User: The target is the Lysozyme inhibitor LprI N-terminal domain-containing protein from Rhodobacterales, possibly just one domain of it.

Target sequence: MAKLHHTLGTLCAALIWIAALSAPASGLPAAKRDLAYVFADCAGRMSAMMEFQWMFDGAASERTDVTITRFDVLIDATAGPEQTGRELLNWRIEAKMAQSRLLNLATFGQDERLRRQAARAAAQYVAHCEALLLG

Starting minibinder: MKSTKKIIKLIRESERELAKLFKKFRKSPMFKKGQKAFQKDGGDAPNNPALQAIFAEYLAYLAEKRSGFYDFIYRYFDDD

Predicted starting complex, target first:
């Protein structure tokens, strides 16, 4: 009776260990890299928005500047020792250029349908980024 | 690996310098005319060629200066 209980507990523990060993060990580094990427992407997109707001809404640009700073703190908190400065720079700049293209199309594009699509996409990225800060 | 804090510092310094350059640009009579025309059209006149030309000049100026700052930052991390 006691030996059967011991054996049953060992089998349950072994099954848990097998499942844990099957979990992707690389998922943890990828998850941390994904967080730093998400925050760098948002810092870049908000930076594009800030520069665009300089043309039309200087007060909003000051609030956006604060938001960029909050993402920069999160980048610093989540970037691992294995991430290069060049990689973080690329992520942020690529996102900034992508957002700048959306904002330019939404404002100055000649096709009304494409303008509306770009405006929605730009707004969705900003809303997603702002939601990450409400945590 | 280069410091994340140093990258962030350099990028933010470049954005502060761009803000200073914009303040000088927005004092131009051409930019002020474009801004007023854009507001008068409710921000909804994307096909006005004169308005587009004014803001295209601003965007090109911004892109040129931004590119110069990024080239400097990339070289800082690569080989200089």

Advisor: All structures and outcomes here are computed, not measured.

User: In the binder's first helix, I8 rests against target D72 and I75, and L18 against target W54. Is binding lost with I8H and L18F?

Advisor: Yes, predicted binding declines sharply. H8 hydrogen-bonds to target D72, D76 and R92, and F18 still meets W54, but binder E15 loses its salt bridge to target R92. A polar ring may suit this spot less than isoleucine, though L18F could share the blame.

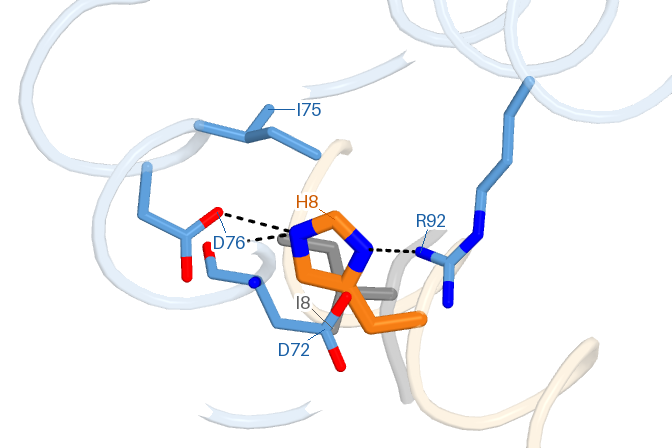
I8H beside target D72, I75, D76 and R92, with the old side chain gray, the new one orange and the target's residues blue. Each close-up shows one of several predicted models, with close polar atoms joined by dashes; the text follows the consensus of the predictions, so the two can differ.

User: Binder I7 contacts target G85 and L89, Y70 touches target I93 and hydrogen-bonds to K96, and F77 has no lasting contact. How do I7M, Y70N and F77M alter recognition?

Advisor: Predicted recognition improves, and this becomes the running best. M7 adds target L88, M77 reaches G85, and N70 keeps only I93. Binder K2 and S3 also engage target D76 and G85, respectively. Flexible methionines may fit this patch better, but no mutation is isolated.

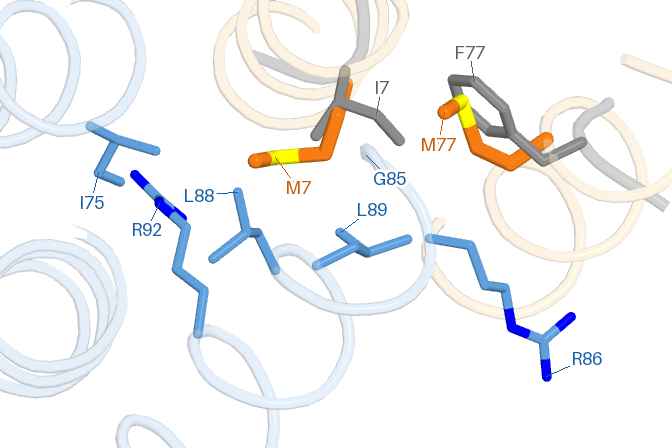
I7M and F77M near target G85, R86, L88 and L89.

User: In a binder loop, A45 touches target F108, and P46 touches target T107, F108 and R115. Is the effect of A45P and P46A on affinity positive, negative or null?

Advisor: About null in the predictions, so neither is kept. P45 covers target T107 and F108 while A46 retains R115, suggesting that one proline stands in for the other.

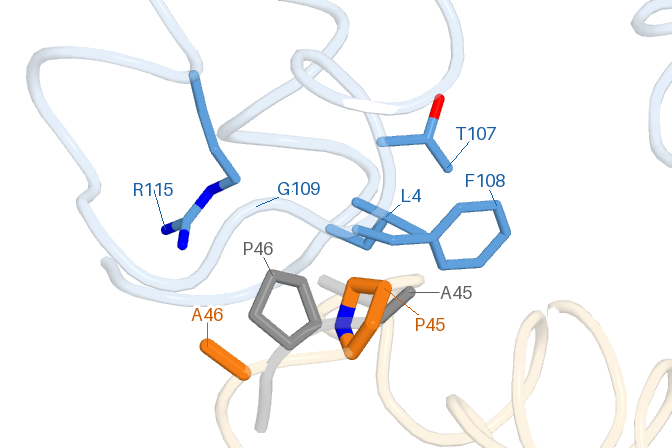
P46A and A45P near target T107, F108 and R115.

User: In the binder's third helix, L59 contacts target M55 and F108, R66 pairs with target E51 and touches M97, and I73 meets target L89. Do L59I, R66K and I73A cost binding?

Advisor: Yes, predicted binding falls steeply, and they are dropped. K66 keeps target M97 but loses the E51 salt bridge, while I59 and A73 only graze target N104 and L89, respectively. Losing a charge pair and hydrophobic contact together probably explains it.

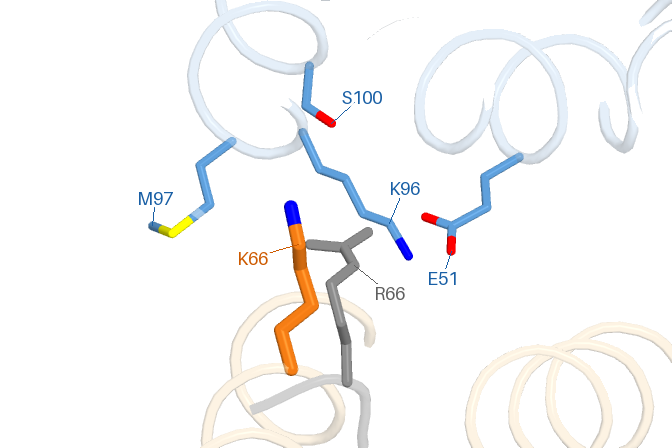
R66K near target E51, K96 and M97.

User: With the same L59 and I73 contacts, what do L59A and I73L do to recognition?

Advisor: Predicted recognition is essentially unchanged, and the running best stands. L73 holds target L89, while A59 merely brushes N104. The L59 contacts thus look dispensable, pointing to R66K or I73A in the previous variant.

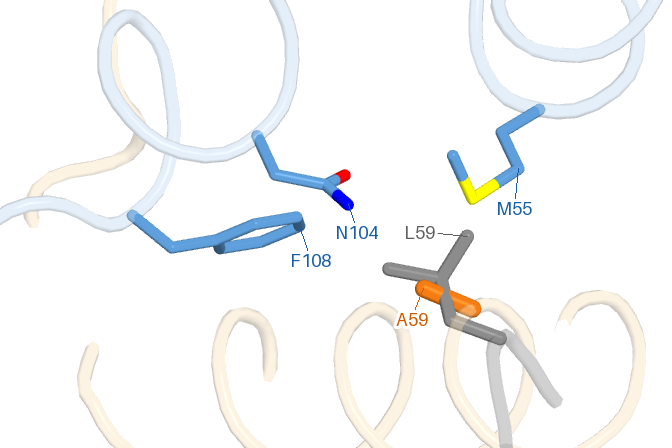
L59A near target M55, N104 and F108.

User: Binder A45 touches target F108, and terminal D80 has no regular partner. Which way do A45P and D80Q move affinity?

Advisor: The predicted effect is positive, and both are carried forward. P45 stays against target F108, Q80 remains free, and binder M77 gains target R86, though K2 releases target D76. Proline may stiffen the loop, but it brought no gain alongside P46A, and the credit cannot be separated from D80Q.

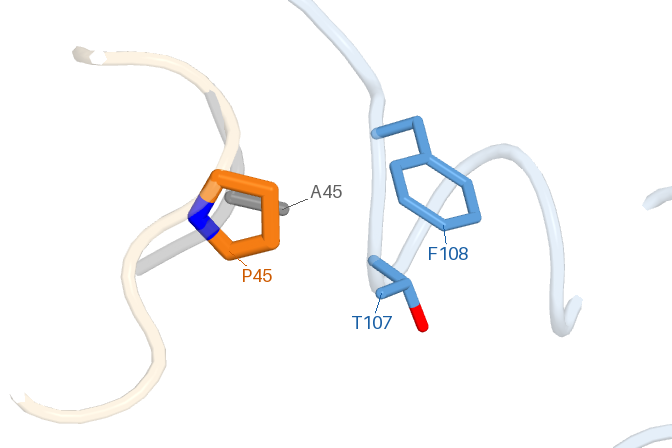
A45P beside target T107 and F108.

User: Binder K5 forms a salt bridge with target D76, and Y58 lies against target M55. Is binding lost with K5N and Y58I?

Advisor: No, predicted binding is about preserved, though neither is adopted. N5 scarcely reaches target D76, and I58 maintains the M55 contact. Apparently neither that salt bridge nor a ring at binder position 58 is essential.

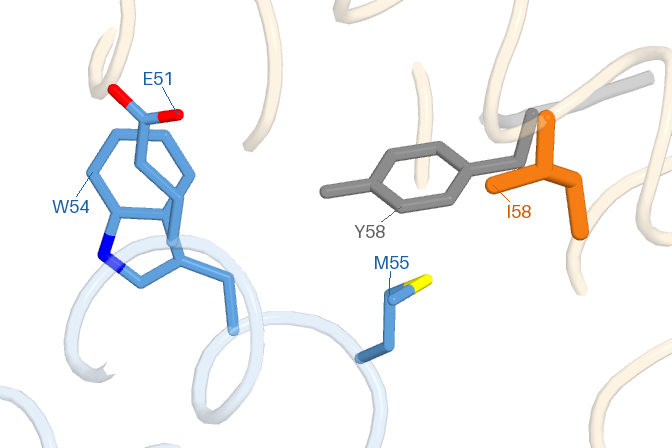
Y58I near target E51, W54 and M55.

User: Binder F22 contacts target W54 and M55, and D78 pairs with target R86. How does recognition respond to F22A and D78A?

Advisor: It is predicted to improve, giving a new running best. A22 still touches target W54, and A78 touches R86 without the salt bridge. Binder R26 now hydrogen-bonds to the target W54 backbone, and K2 regains target D76. Removing the ring may let the helix settle closer, although D78A could contribute.

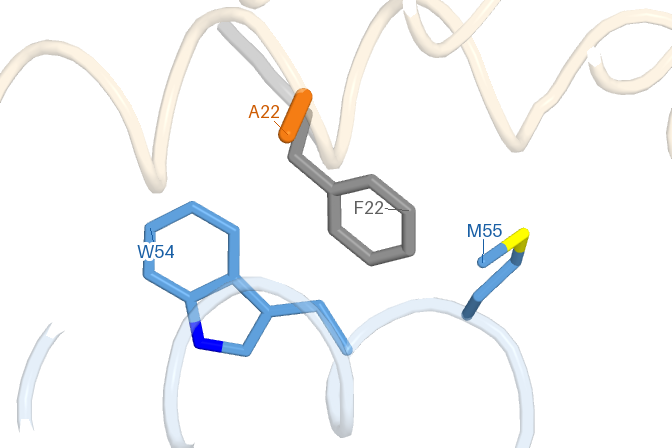
F22A beside target W54 and M55.

User: Binder Y58 rests on target M55, while S67 makes no persistent contact. Are Y58M and S67N positive, negative or null for affinity?

Advisor: Negative, as modelled, so both are discarded. M58 still meets target M55 and N67 stays unengaged, but binder R26 loses its packing against target W54. Since isoleucine was tolerated at position 58, methionine's flexibility may matter more than the missing ring.

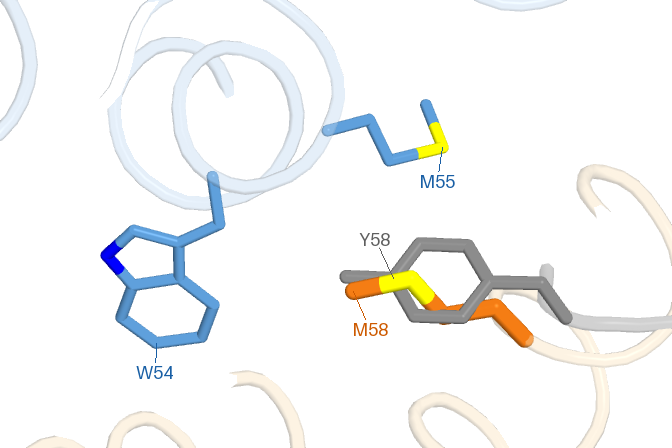
Y58M beside target W54 and M55.

User: In the binder's second helix, Q35 hydrogen-bonds to the target M55 backbone and F38 touches target F56. Binder P46 now lacks a stable contact. Does binding suffer with Q35K, F38Y and P46A?

Advisor: No, predicted binding holds about level, and the running best stays. K35 keeps the hydrogen bond and adds target F56, Y38 retains F56, and A46 is free. The replacements seem to do the same jobs.

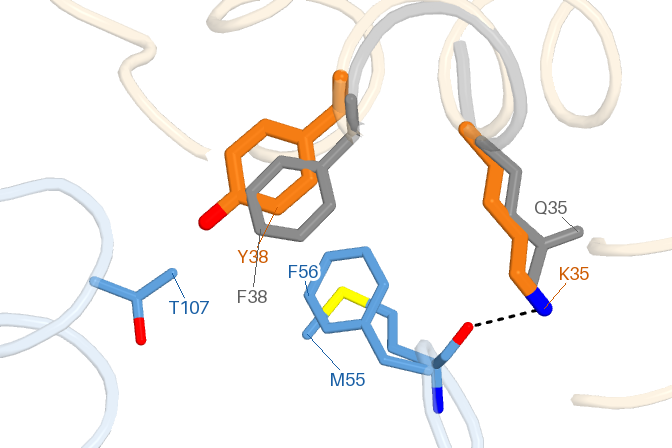
Q35K and F38Y near target M55, F56 and T107.

User: Binder E13, K33 and G68 have no consistent target contacts. How do E13Q, K33A and G68E affect recognition?

Advisor: Predicted recognition hardly changes, and none is kept. The new residues also stay clear of the target, which probably explains the tolerance.

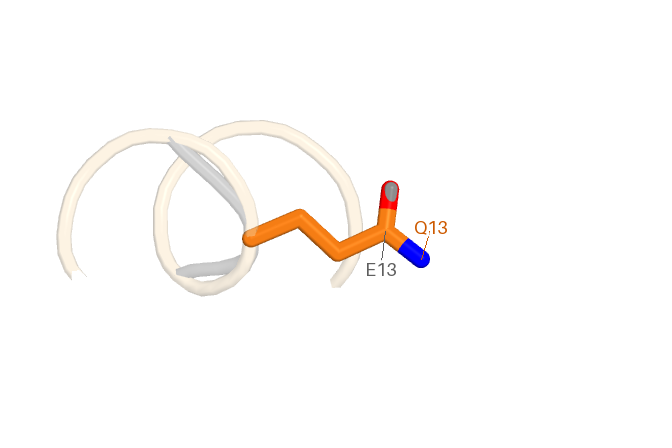
E13Q, with no target residue close enough to draw.

User: Binder I11 lies against target R92 and I93, and Y58 against target M55. What is the effect of I11V and Y58M on affinity?

Advisor: Negative in the predictions, so the running best remains. The shorter V11 loses target I93, while M58 keeps M55. Binder K2 and R26 also lose hydrogen bonds to the target. Both variants containing Y58M fare worse, so valine may not be responsible.

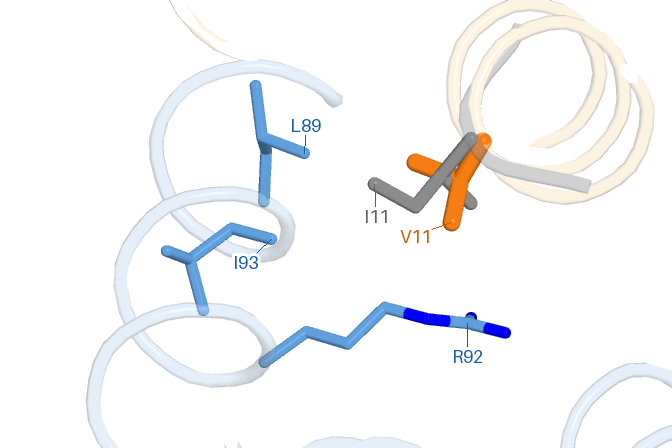
I11V near target L89, R92 and I93.

User: Neither binder D41 nor F72 holds on to the target. Is binding lost with D41T and F72E?

Advisor: No, it is predicted to stay much the same, and neither is adopted. T41 and E72 form no lasting contacts either, so these positions appear to lie outside the interface.

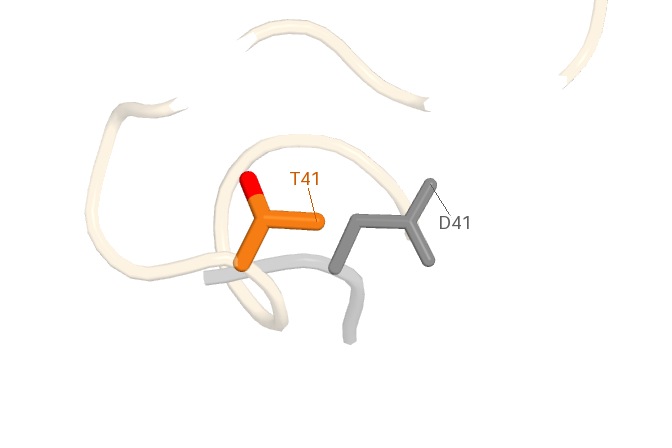
D41T, with no target residue near enough to show.

User: Binder R12 forms salt bridges with target D65 and D72, hydrogen-bonds to T69 and the D65 backbone, and lies along I68. Binder F38 touches target F56. How do R12Q and F38Y alter recognition?

Advisor: Predicted recognition worsens, and they are dropped. Q12 only skims target T69 and D72, while Y38 keeps F56. F38Y was tolerated earlier, so the likely cause is removing a positive charge from between two target aspartates.

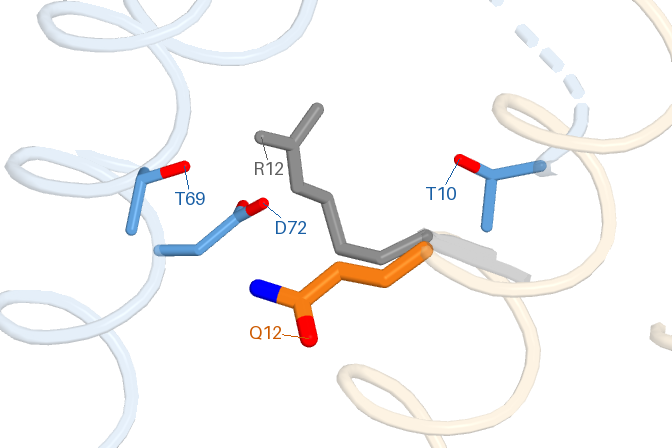
R12Q near target T69 and D72, with the old binder laid onto the new pose.

User: With R12 in that same network and Y58 on target M55, are R12K and Y58F positive, negative or null?

Advisor: Strongly negative for predicted affinity, so neither is kept. K12 retains both salt bridges and the T69 hydrogen bond, but loses target I68 and the D65 backbone. F58 touches target W54 and M55, and binder E15 loses its bridge to target K96. Arginine's broad, hydrogen-bonding tip may matter beyond its charge, though Y58F could also hurt.

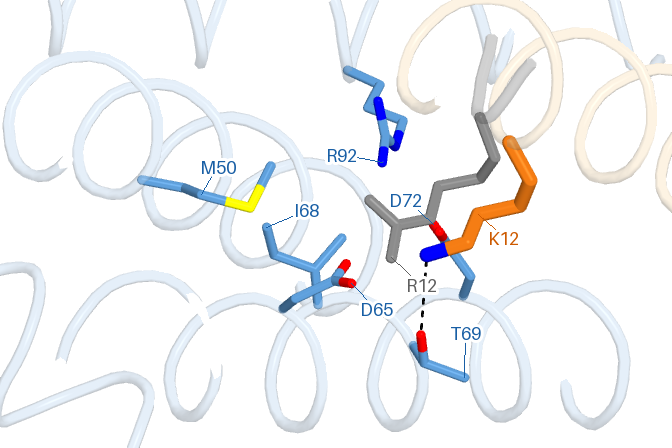
R12K among target D65, I68, T69, D72 and R92.

User: Binder I8 contacts target D72 and I75, binder F55 contacts target M55, F56 and F108, and binder M77 contacts target G85 and R86. Is binding lost with I8Y, F55M and M77P?

Advisor: Yes, predicted binding declines greatly, and the running best stands. The complex cannot be modelled reliably, so the new contacts are unknown. Tyrosine might crowd the site, methionine might cover less than phenylalanine, and proline might break the helix.

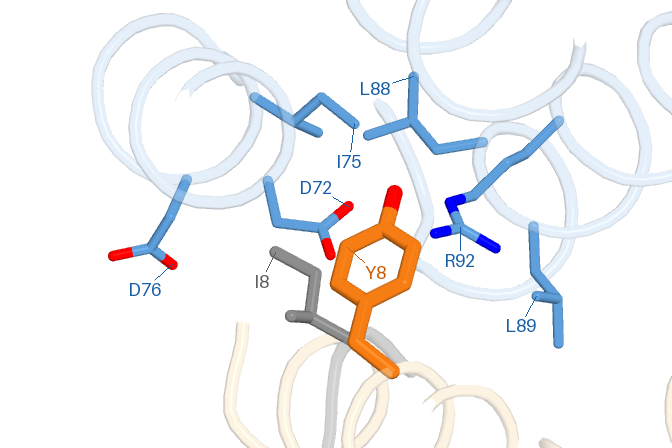
I8Y near target D72, I75, D76 and R92, in an uncertain pose.

User: Which design is best overall?

Advisor: The one carrying I7M, F22A, A45P, Y70N, M77 in place of F77, D78A and D80Q. It is predicted to bind far better than the start, with a confidently modelled interface.

Final sequence: MKSTKKMIKLIRESERELAKLAKKFRKSPMFKKGQKAFQKDGGDPPNNPALQAIFAEYLAYLAEKRSGFNDFIYRYMADQ

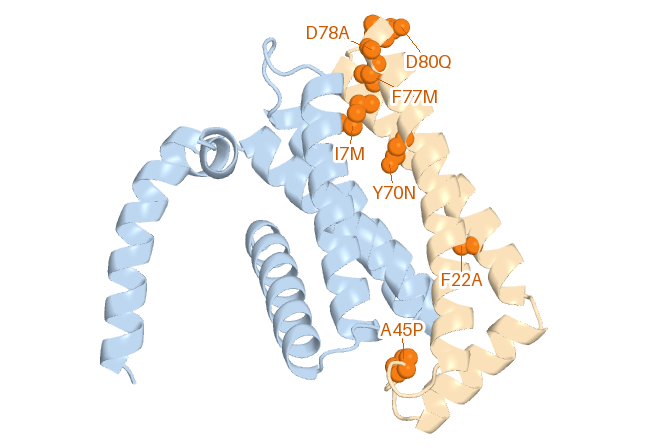
The final complex, with the target pale blue, the binder pale orange and side chains that differ from the start as orange spheres.

User: What does this target want from a binder?

Advisor: The predictions favor arginine at binder position 12, between target D65 and D72, and probably at 66, facing target E51. Binder E15 pairs with target K96. They also favor nonpolar side chains at binder positions 7, 8, 11, 73 and 77, along target I75 and the stretch from G85 to I93.

Around target W54, M55, F56 and F108, the favored design has a small residue at binder position 22, R26 reaching the target backbone, P45, and aromatic rings at 38, 55 and 58, although isoleucine is tolerated at 58. Binder positions 13, 33, 41, 68 and 72 look permissive.

The predictions argue against replacing binder R12, rings at position 8, methionine at 58, and R66K together with I73A. All these mutations came in combinations, so their individual effects remain inferences.